Q: The starting design is an 89-residue minibinder against the putative pre-16S rRNA nuclease of Escherichia coli.

Target: MSGTLLAFDFGTKSIGVAVGQRITGTARPLPAIKAQDGTPDWNIIERLLKEWQPDEIIVGLPLNMDGTEQPLTARARKFANRIHGRFGVEVKLHDERLSTVEARSGLFEQGGYRALNKGKVDSASAVIILESYFEQGY

Binder: SVIEEFRRELKKAKNFEDLKEVLINVVKDEFRRLKEEAEEYAEAGDEKGAERIEEEAMELIIEVMRAVNKLGREFRFTSEFKELMYELV

Predicted complex (target, then binder):
Amino acid sequence: MSGTLLAFDFGTKSIGVAVGQRITGTARPLPAIKAQDGTPDWNIIERLLKEWQPDEIIVGLPLNMDGTEQPLTARARKFANRIHGRFGVEVKLHDERLSTVEARSGLFEQGGYRALNKGKVDSASAVIILESYFEQGY
Amino acid sequence: SVIEEFRRELKKAKNFEDLKEVLINVVKDEFRRLKEEAEEYAEAGDEKGAERIEEEAMELIIEVMRAVNKLGREFRFTSEFKELMYELV
């Protein structure tokens, strides 16, 4: 049990990433992962898992405030299932009732500080997800 | 500091439109200044300086989100909030 966790804020064009330590209850952002209609470069995720060797992976579950599902909810579940199926790591869905709805992304291009800043928002969201998970008693 | 002023003004917000106004009035200019400073370091070839400023911007983003997250259930993140953050950064 390493005490290390990874968290993902799933999006169809960008996936926010955070890493944290159970012992300190702290989280910090990692670079976001680009996705093509919800599919990341799985080699990037594999490298993260080899580097950090997390005990658990947390994926944010984007529900409507009333607890009902939205289209992104099913995509987030699928992403979690694909991590488990490909890598065999235990994945927990964390119900924050935070909105992680896919933002318009037509203005965001490779390069430049604008592209970097969008990924920062996604990874900041992953930090909040992981911190909220820790506050629930872990 | 900007985050202290944000927290203070955020306590006065009653709805999402108030939150939007606080973000625009208190935080937007700071993101703009941080971006400009990072560009200045990068243009000077000081990659470590640029990275330090971009880390400062990341920390500000996280602290803003932490503050909003602490407002309670009626102010939890919405799709509109995340989209607004994309616009500001």

How does it sit?

A: The structures and every change in binding described here come from computer prediction, not from experiment. The binder's third helix lays M58, I61, I62 and M65 across target P29, K120, V121, A124, V127 and I128, while R66 forms a salt bridge with target E131. From the fourth helix, K82 pairs with target D9 and D122, and Y86 hydrogen-bonds to D122. Replacements are always in the binder, and residues numbered above 89 are always the target's.

Q: What does K20R+I62V+T78Y do?

A: K20, in the second helix, has no lasting target contact, I62 rests on target P29, A124 and V127, and T78, in the fourth helix, grazes S99. The variant comes out ahead in the prediction and becomes the incumbent, the design that edits build on. The smaller V62 gives up V127, and neither R20 nor Y78 finds a steady partner. Elsewhere, binder E54 gains a salt bridge with K120, and R66 a hydrogen bond to the backbone of target A27. The helix may seat better, but no single replacement can be credited.

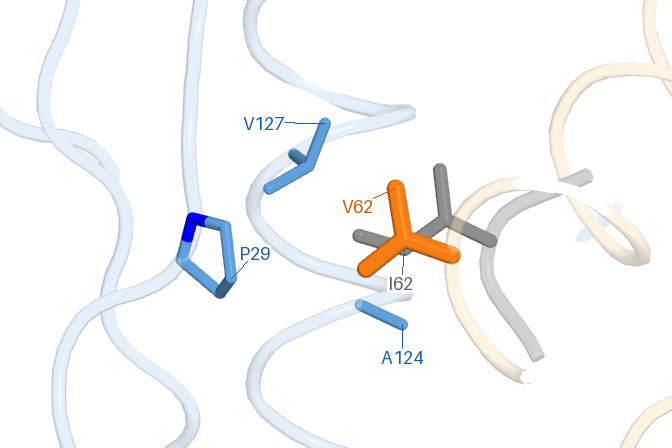
I62V beside target P29, A124 and V127, with the old side chain gray, the new one orange and target residues blue. Dashes in these pictures mark polar contacts in a single prediction; the discussion ignores those that don't recur across predictions.

Q: And K35R+M58L+N69H?

A: In the incumbent, second-helix K35 has no steady partner, and M58 lies against target P29 and K120. N69, in the third helix, touches S99 and I128 and bonds to the T100 backbone. This set is expected to help and is carried forward. L58 keeps methionine's contacts, H69 stays on I128 and hydrogen-bonds to E135, and R35 sits near the like-charged R114. The new bond or leucine's lower flexibility may contribute, though their effects are not separated.

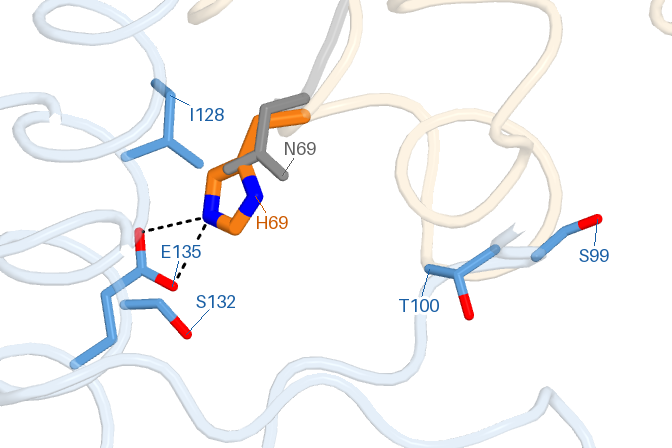
N69H with target S99, T100, I128, S132 and E135.

Q: How about E54W+S79Y+E80S?

A: E54, in the third helix, leans on Y113 and K120. In the fourth, S79 skims the target loop from S99 to V101, and E80 has no regular contact. The variant falls far behind in the prediction and is dropped. The binder shifts: W54 meets N117 and K120, Y79 and S80 make backbone bonds around E102, and binder I61 loses K120. The bulky rings may pull the binder out of a better seat.

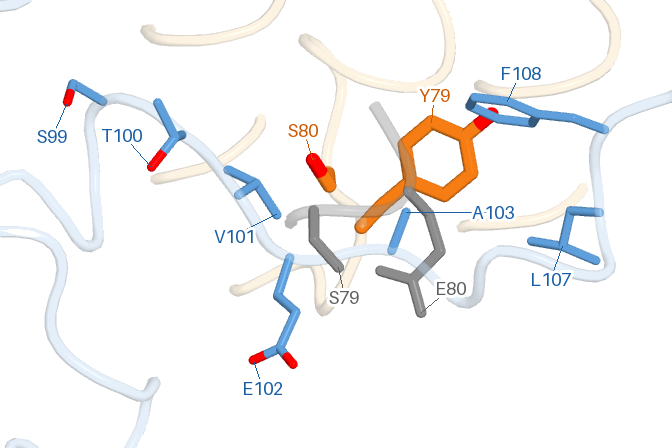
S79Y+E80S with target S99 through A103, L107 and F108.

Q: What happens with R32K+V62I+S79G?

A: Second-helix R32 holds nothing on the target, V62 touches target P29 and A124, and S79 brushes the loop. The prediction is about level, so the incumbent stays. I62 regains V127 and G79 makes a backbone bond with R97, but the hydrogen bonds from binder R66 and H69 go. Gains and losses may cancel.

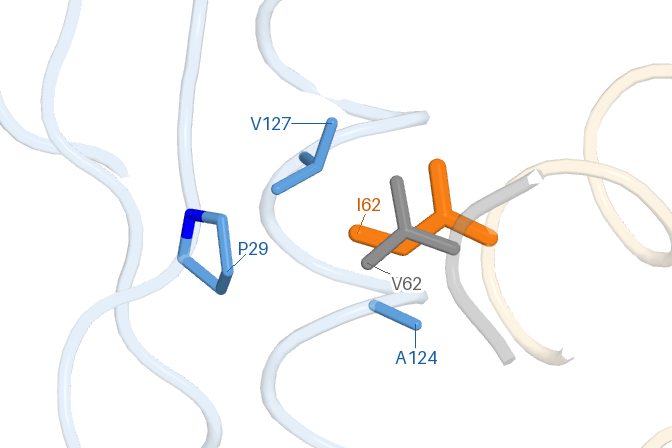
V62I with target P29, A124 and V127.

Q: What about S79N?

A: Serine has only its light touch on S99, T100 and V101. Replacing it is expected to make little difference, and the change is not kept. N79 lies against S99 and hydrogen-bonds with it, perhaps gaining little over the bonds these polar groups would make with water.

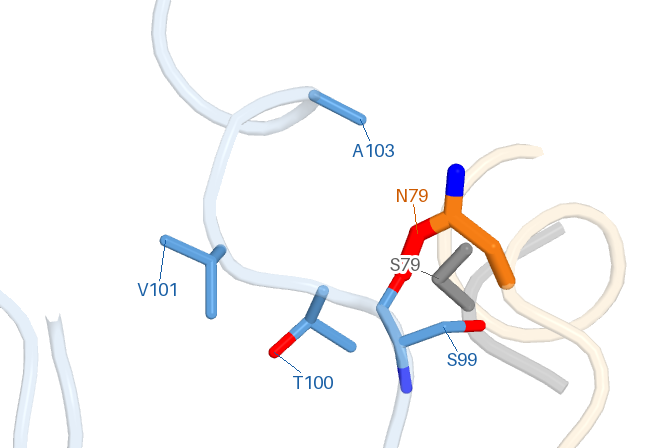
S79N with target S99, T100, V101 and A103.

Q: How does V62M+M65V+F77M fare?

A: V62 sits on target P29 and A124, and binder M65 on A124, S125 and I128. F77, in a binder loop, touches the target's own M65, plus E96 and R97. The combination is expected to hurt badly and is discarded. The binder cannot be placed reliably, so there are no new contacts to interpret. Lengthening one central side chain, shortening its neighbor and removing an aromatic ring plausibly spoils the fit.

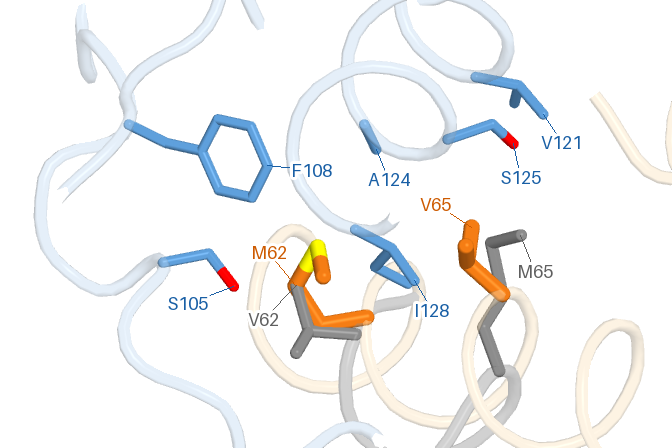
V62M+M65V near target V121, A124, S125 and I128, with the old binder overlaid on the new pose.

Q: And E54M+L58V+I61V?

A: All three original residues touch K120, with E54 also on Y113, L58 on target P29 and I61 on V121. This comes out far behind in the prediction, leaving the incumbent in place. M54 lies against Y113 and N117, V58 keeps only K120, and V61 only V121. Binder V62 also loses target P29. Valine's short reach and poorer fit in helices may be responsible, as may removing an acid beside K120.

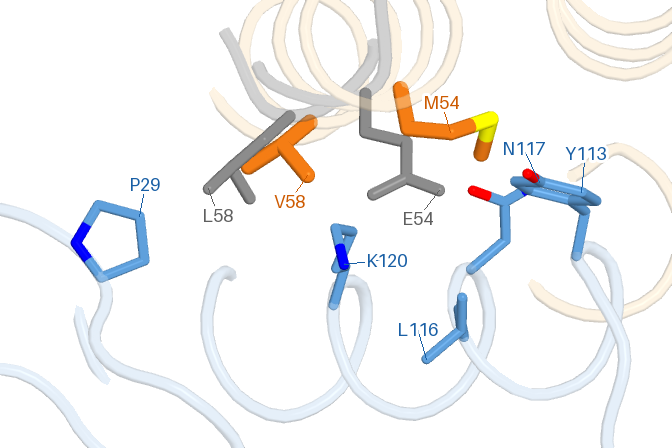
E54M+L58V with target P29, Y113, N117 and K120.

Q: What comes of R66L+S79Y+E80K?

A: R66 bonds to the backbone of target A27, rests on I128 and pairs with E131. S79 grazes the loop, and E80 has no fixed partner. The prediction puts this variant far behind, and it is set aside. In a different pose, L66 retains only I128, Y79 reaches target M65 and R97, and K80 holds nothing. Leucine cannot supply arginine's polar bonds, but Y79 is also suspect, since both variants carrying it move the binder.

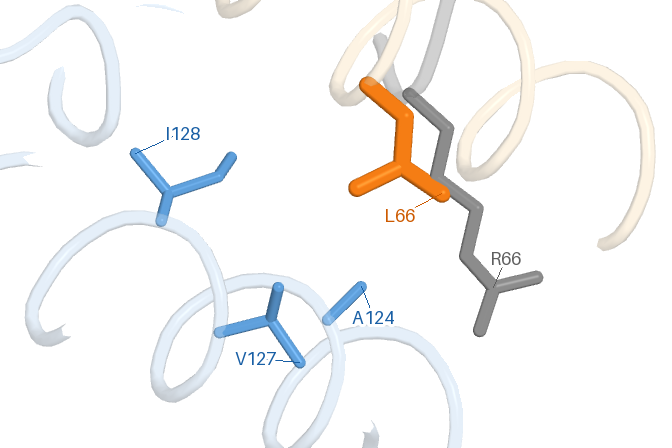
R66L near target A124, V127 and I128, with the old binder overlaid on the new pose.

Q: What does S79G do alone?

A: It removes the side chain from a residue that only skims S99 to V101. The variant comes out slightly ahead in the prediction and becomes the incumbent. The G79 backbone hydrogen-bonds to S99. Asparagine also bonds there without benefit, so glycine's small size or flexibility may matter more than the bond. The edge is small, and is not seen alongside R32K+V62I.

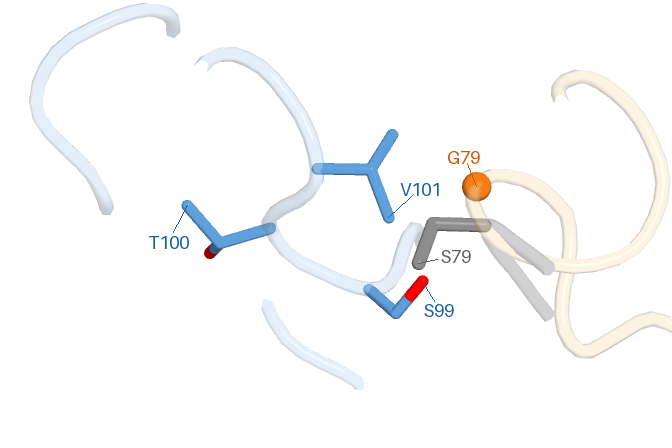
S79G with target S99, T100 and V101.

Q: And Y78S?

A: In the current incumbent, Y78 lies against L98 and S125 and hydrogen-bonds to S125. The swap is expected neither to help nor to hurt, and tyrosine stays. S78 just reaches E102 and R104, while the binder shifts to bring H69 onto S99 and F77 onto T100. Those contacts may compensate for the missing ring.

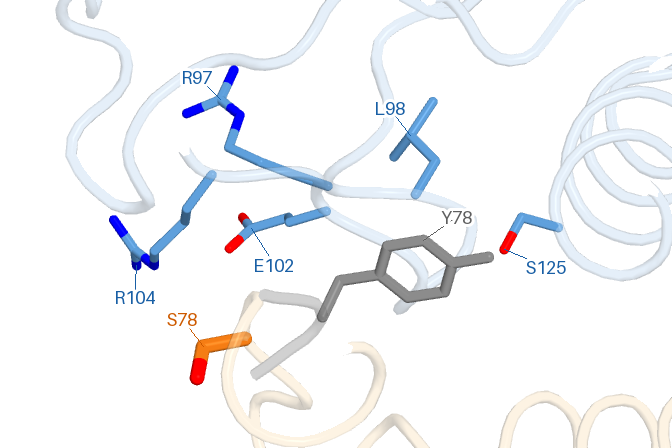
Y78S with target L98, E102, R104 and S125.

Q: Where does G49K+A57L+F75Y land?

A: G49 and A57, in the third helix, and F75, in the following loop, all lack steady target contacts. The variant roughly ties in the prediction and is not adopted. K49 remains free, L57 reaches K120, and Y75 meets target M65 and R97. Binder K82 gains other contacts but loses its salt bridge to D122, which may offset the added packing.

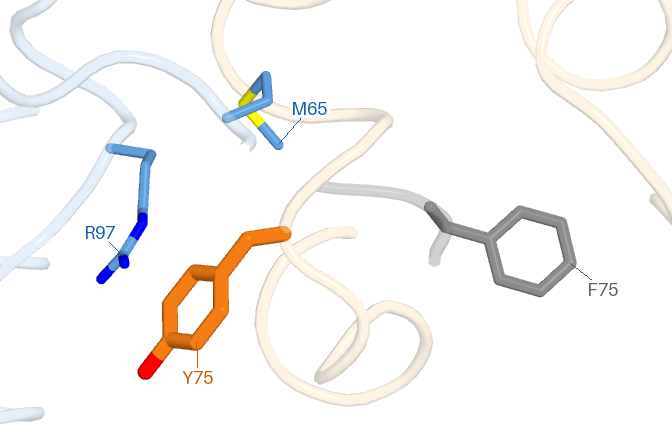
F75Y near target M65 and R97, with the old binder overlaid on the new pose.

Q: What about R66K+R76I+E87D?

A: R66 engages target A27, I128 and E131, loop residue R76 has no steady partner, and the backbone of fourth-helix E87 bonds to R114. These replacements are expected to hurt and are not kept. K66 retains only the E131 salt bridge, I76 grazes L98, and D87 keeps the backbone bond while pairing with R104. Binder V62 and M65 lose some of their original packing. Positive charge alone may be insufficient at 66, although that replacement is not isolated.

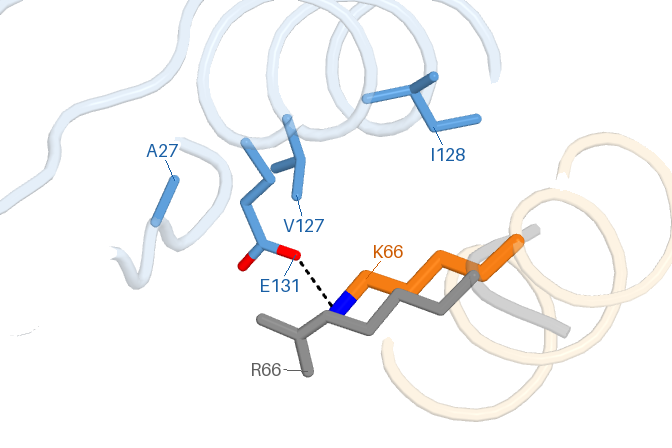
R66K with target A27, V127, I128 and E131.

Q: And R32K by itself?

A: R32 has no sustained contact with the target. Predicted binding is essentially unchanged, so arginine remains. K32 finds no partner either, as fits a conservative swap outside the interface.

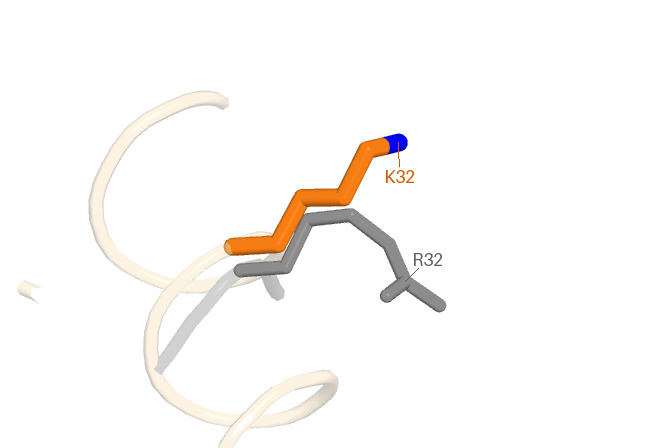
R32K, with no target residue near enough to draw.

Q: What is the effect of L58V+G79S+Y86R?

A: L58 touches target P29 and K120, and G79 bonds to S99. Y86 nestles against K118, V121 and D122, hydrogen-bonding to the aspartate. The variant trails far behind in the prediction, and the incumbent stands. The binder sits differently, with V58 on F108, N117 and V121, and neither S79 nor R86 steadily engaged. Serine at 79 is predicted to cost only a little by itself, so the shortened residue 58, the lost ring at 86, or both are likelier causes.

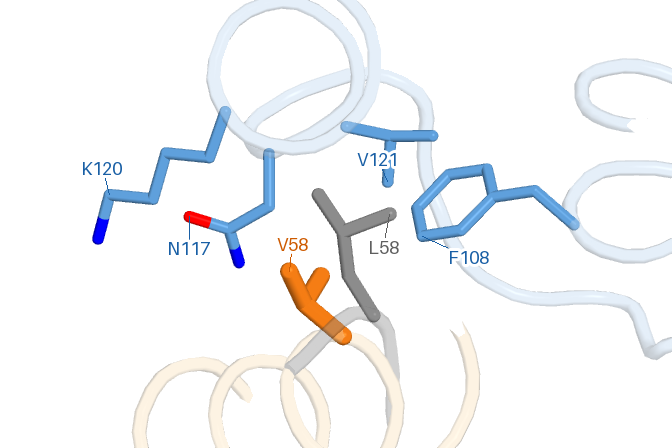
L58V near target F108, N117, K120 and V121, with the old binder overlaid on the new pose.

Q: How about E74K?

A: E74 lies in the loop before the fourth helix, without a regular target partner. Reversing its charge leaves the prediction about even and is not carried forward. K74 is likewise unengaged, which probably explains the indifference.

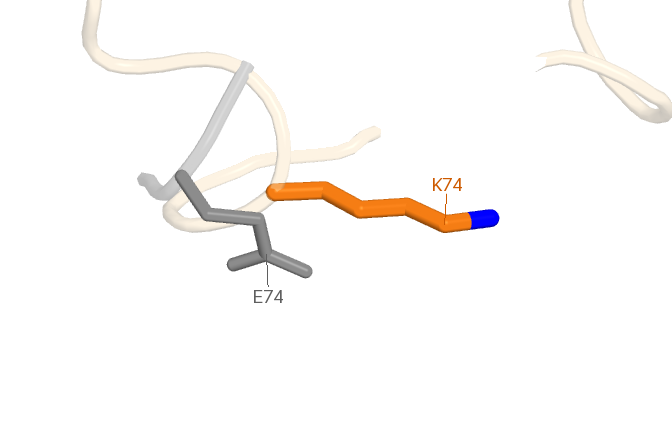
E74K, with the old binder overlaid on the new pose and no target residue near enough to draw.

Q: Which design leads overall?

A: The one carrying K20R+K35R+M58L+I62V+N69H+T78Y+S79G. It comes out far ahead of the start in the prediction, with a confidently modelled interface.

Its sequence: SVIEEFRRELKKAKNFEDLREVLINVVKDEFRRLREEAEEYAEAGDEKGAERIEEEALELIVEVMRAVHKLGREFRFYGEFKELMYELV

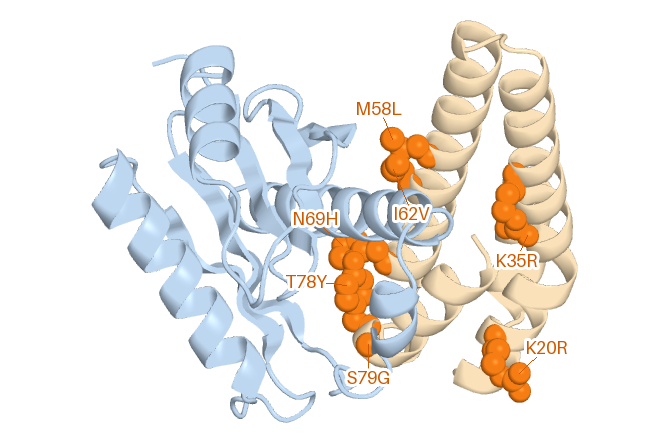
The final complex, with the target pale blue, the binder pale orange and side chains that differ from the start as orange spheres.

Q: What does this target want from a binder?

A: The predictions favor a closely fitted hydrophobic stripe, binder L58, I61, V62 and M65, over target P29 and the helix from K120 to I128, with H69 also on I128. Around it they favor complementary charges: E54 by target K120, K82 by target D9 and D122, and R66 by target E131, where arginine also reaches the backbone of target A27. Binder M85, Y86 and V89 cover V121, with tyrosine also bonding to D122. Glycine at 79 has a slight edge, while positions 32, 74 and 78 tolerate the swaps tried.

They disfavor variants that shorten 58, 61 or 65 to valine, put tyrosine at 79, or give up R66 or Y86. Each of those warnings comes from combined replacements, so individual blame remains an inference.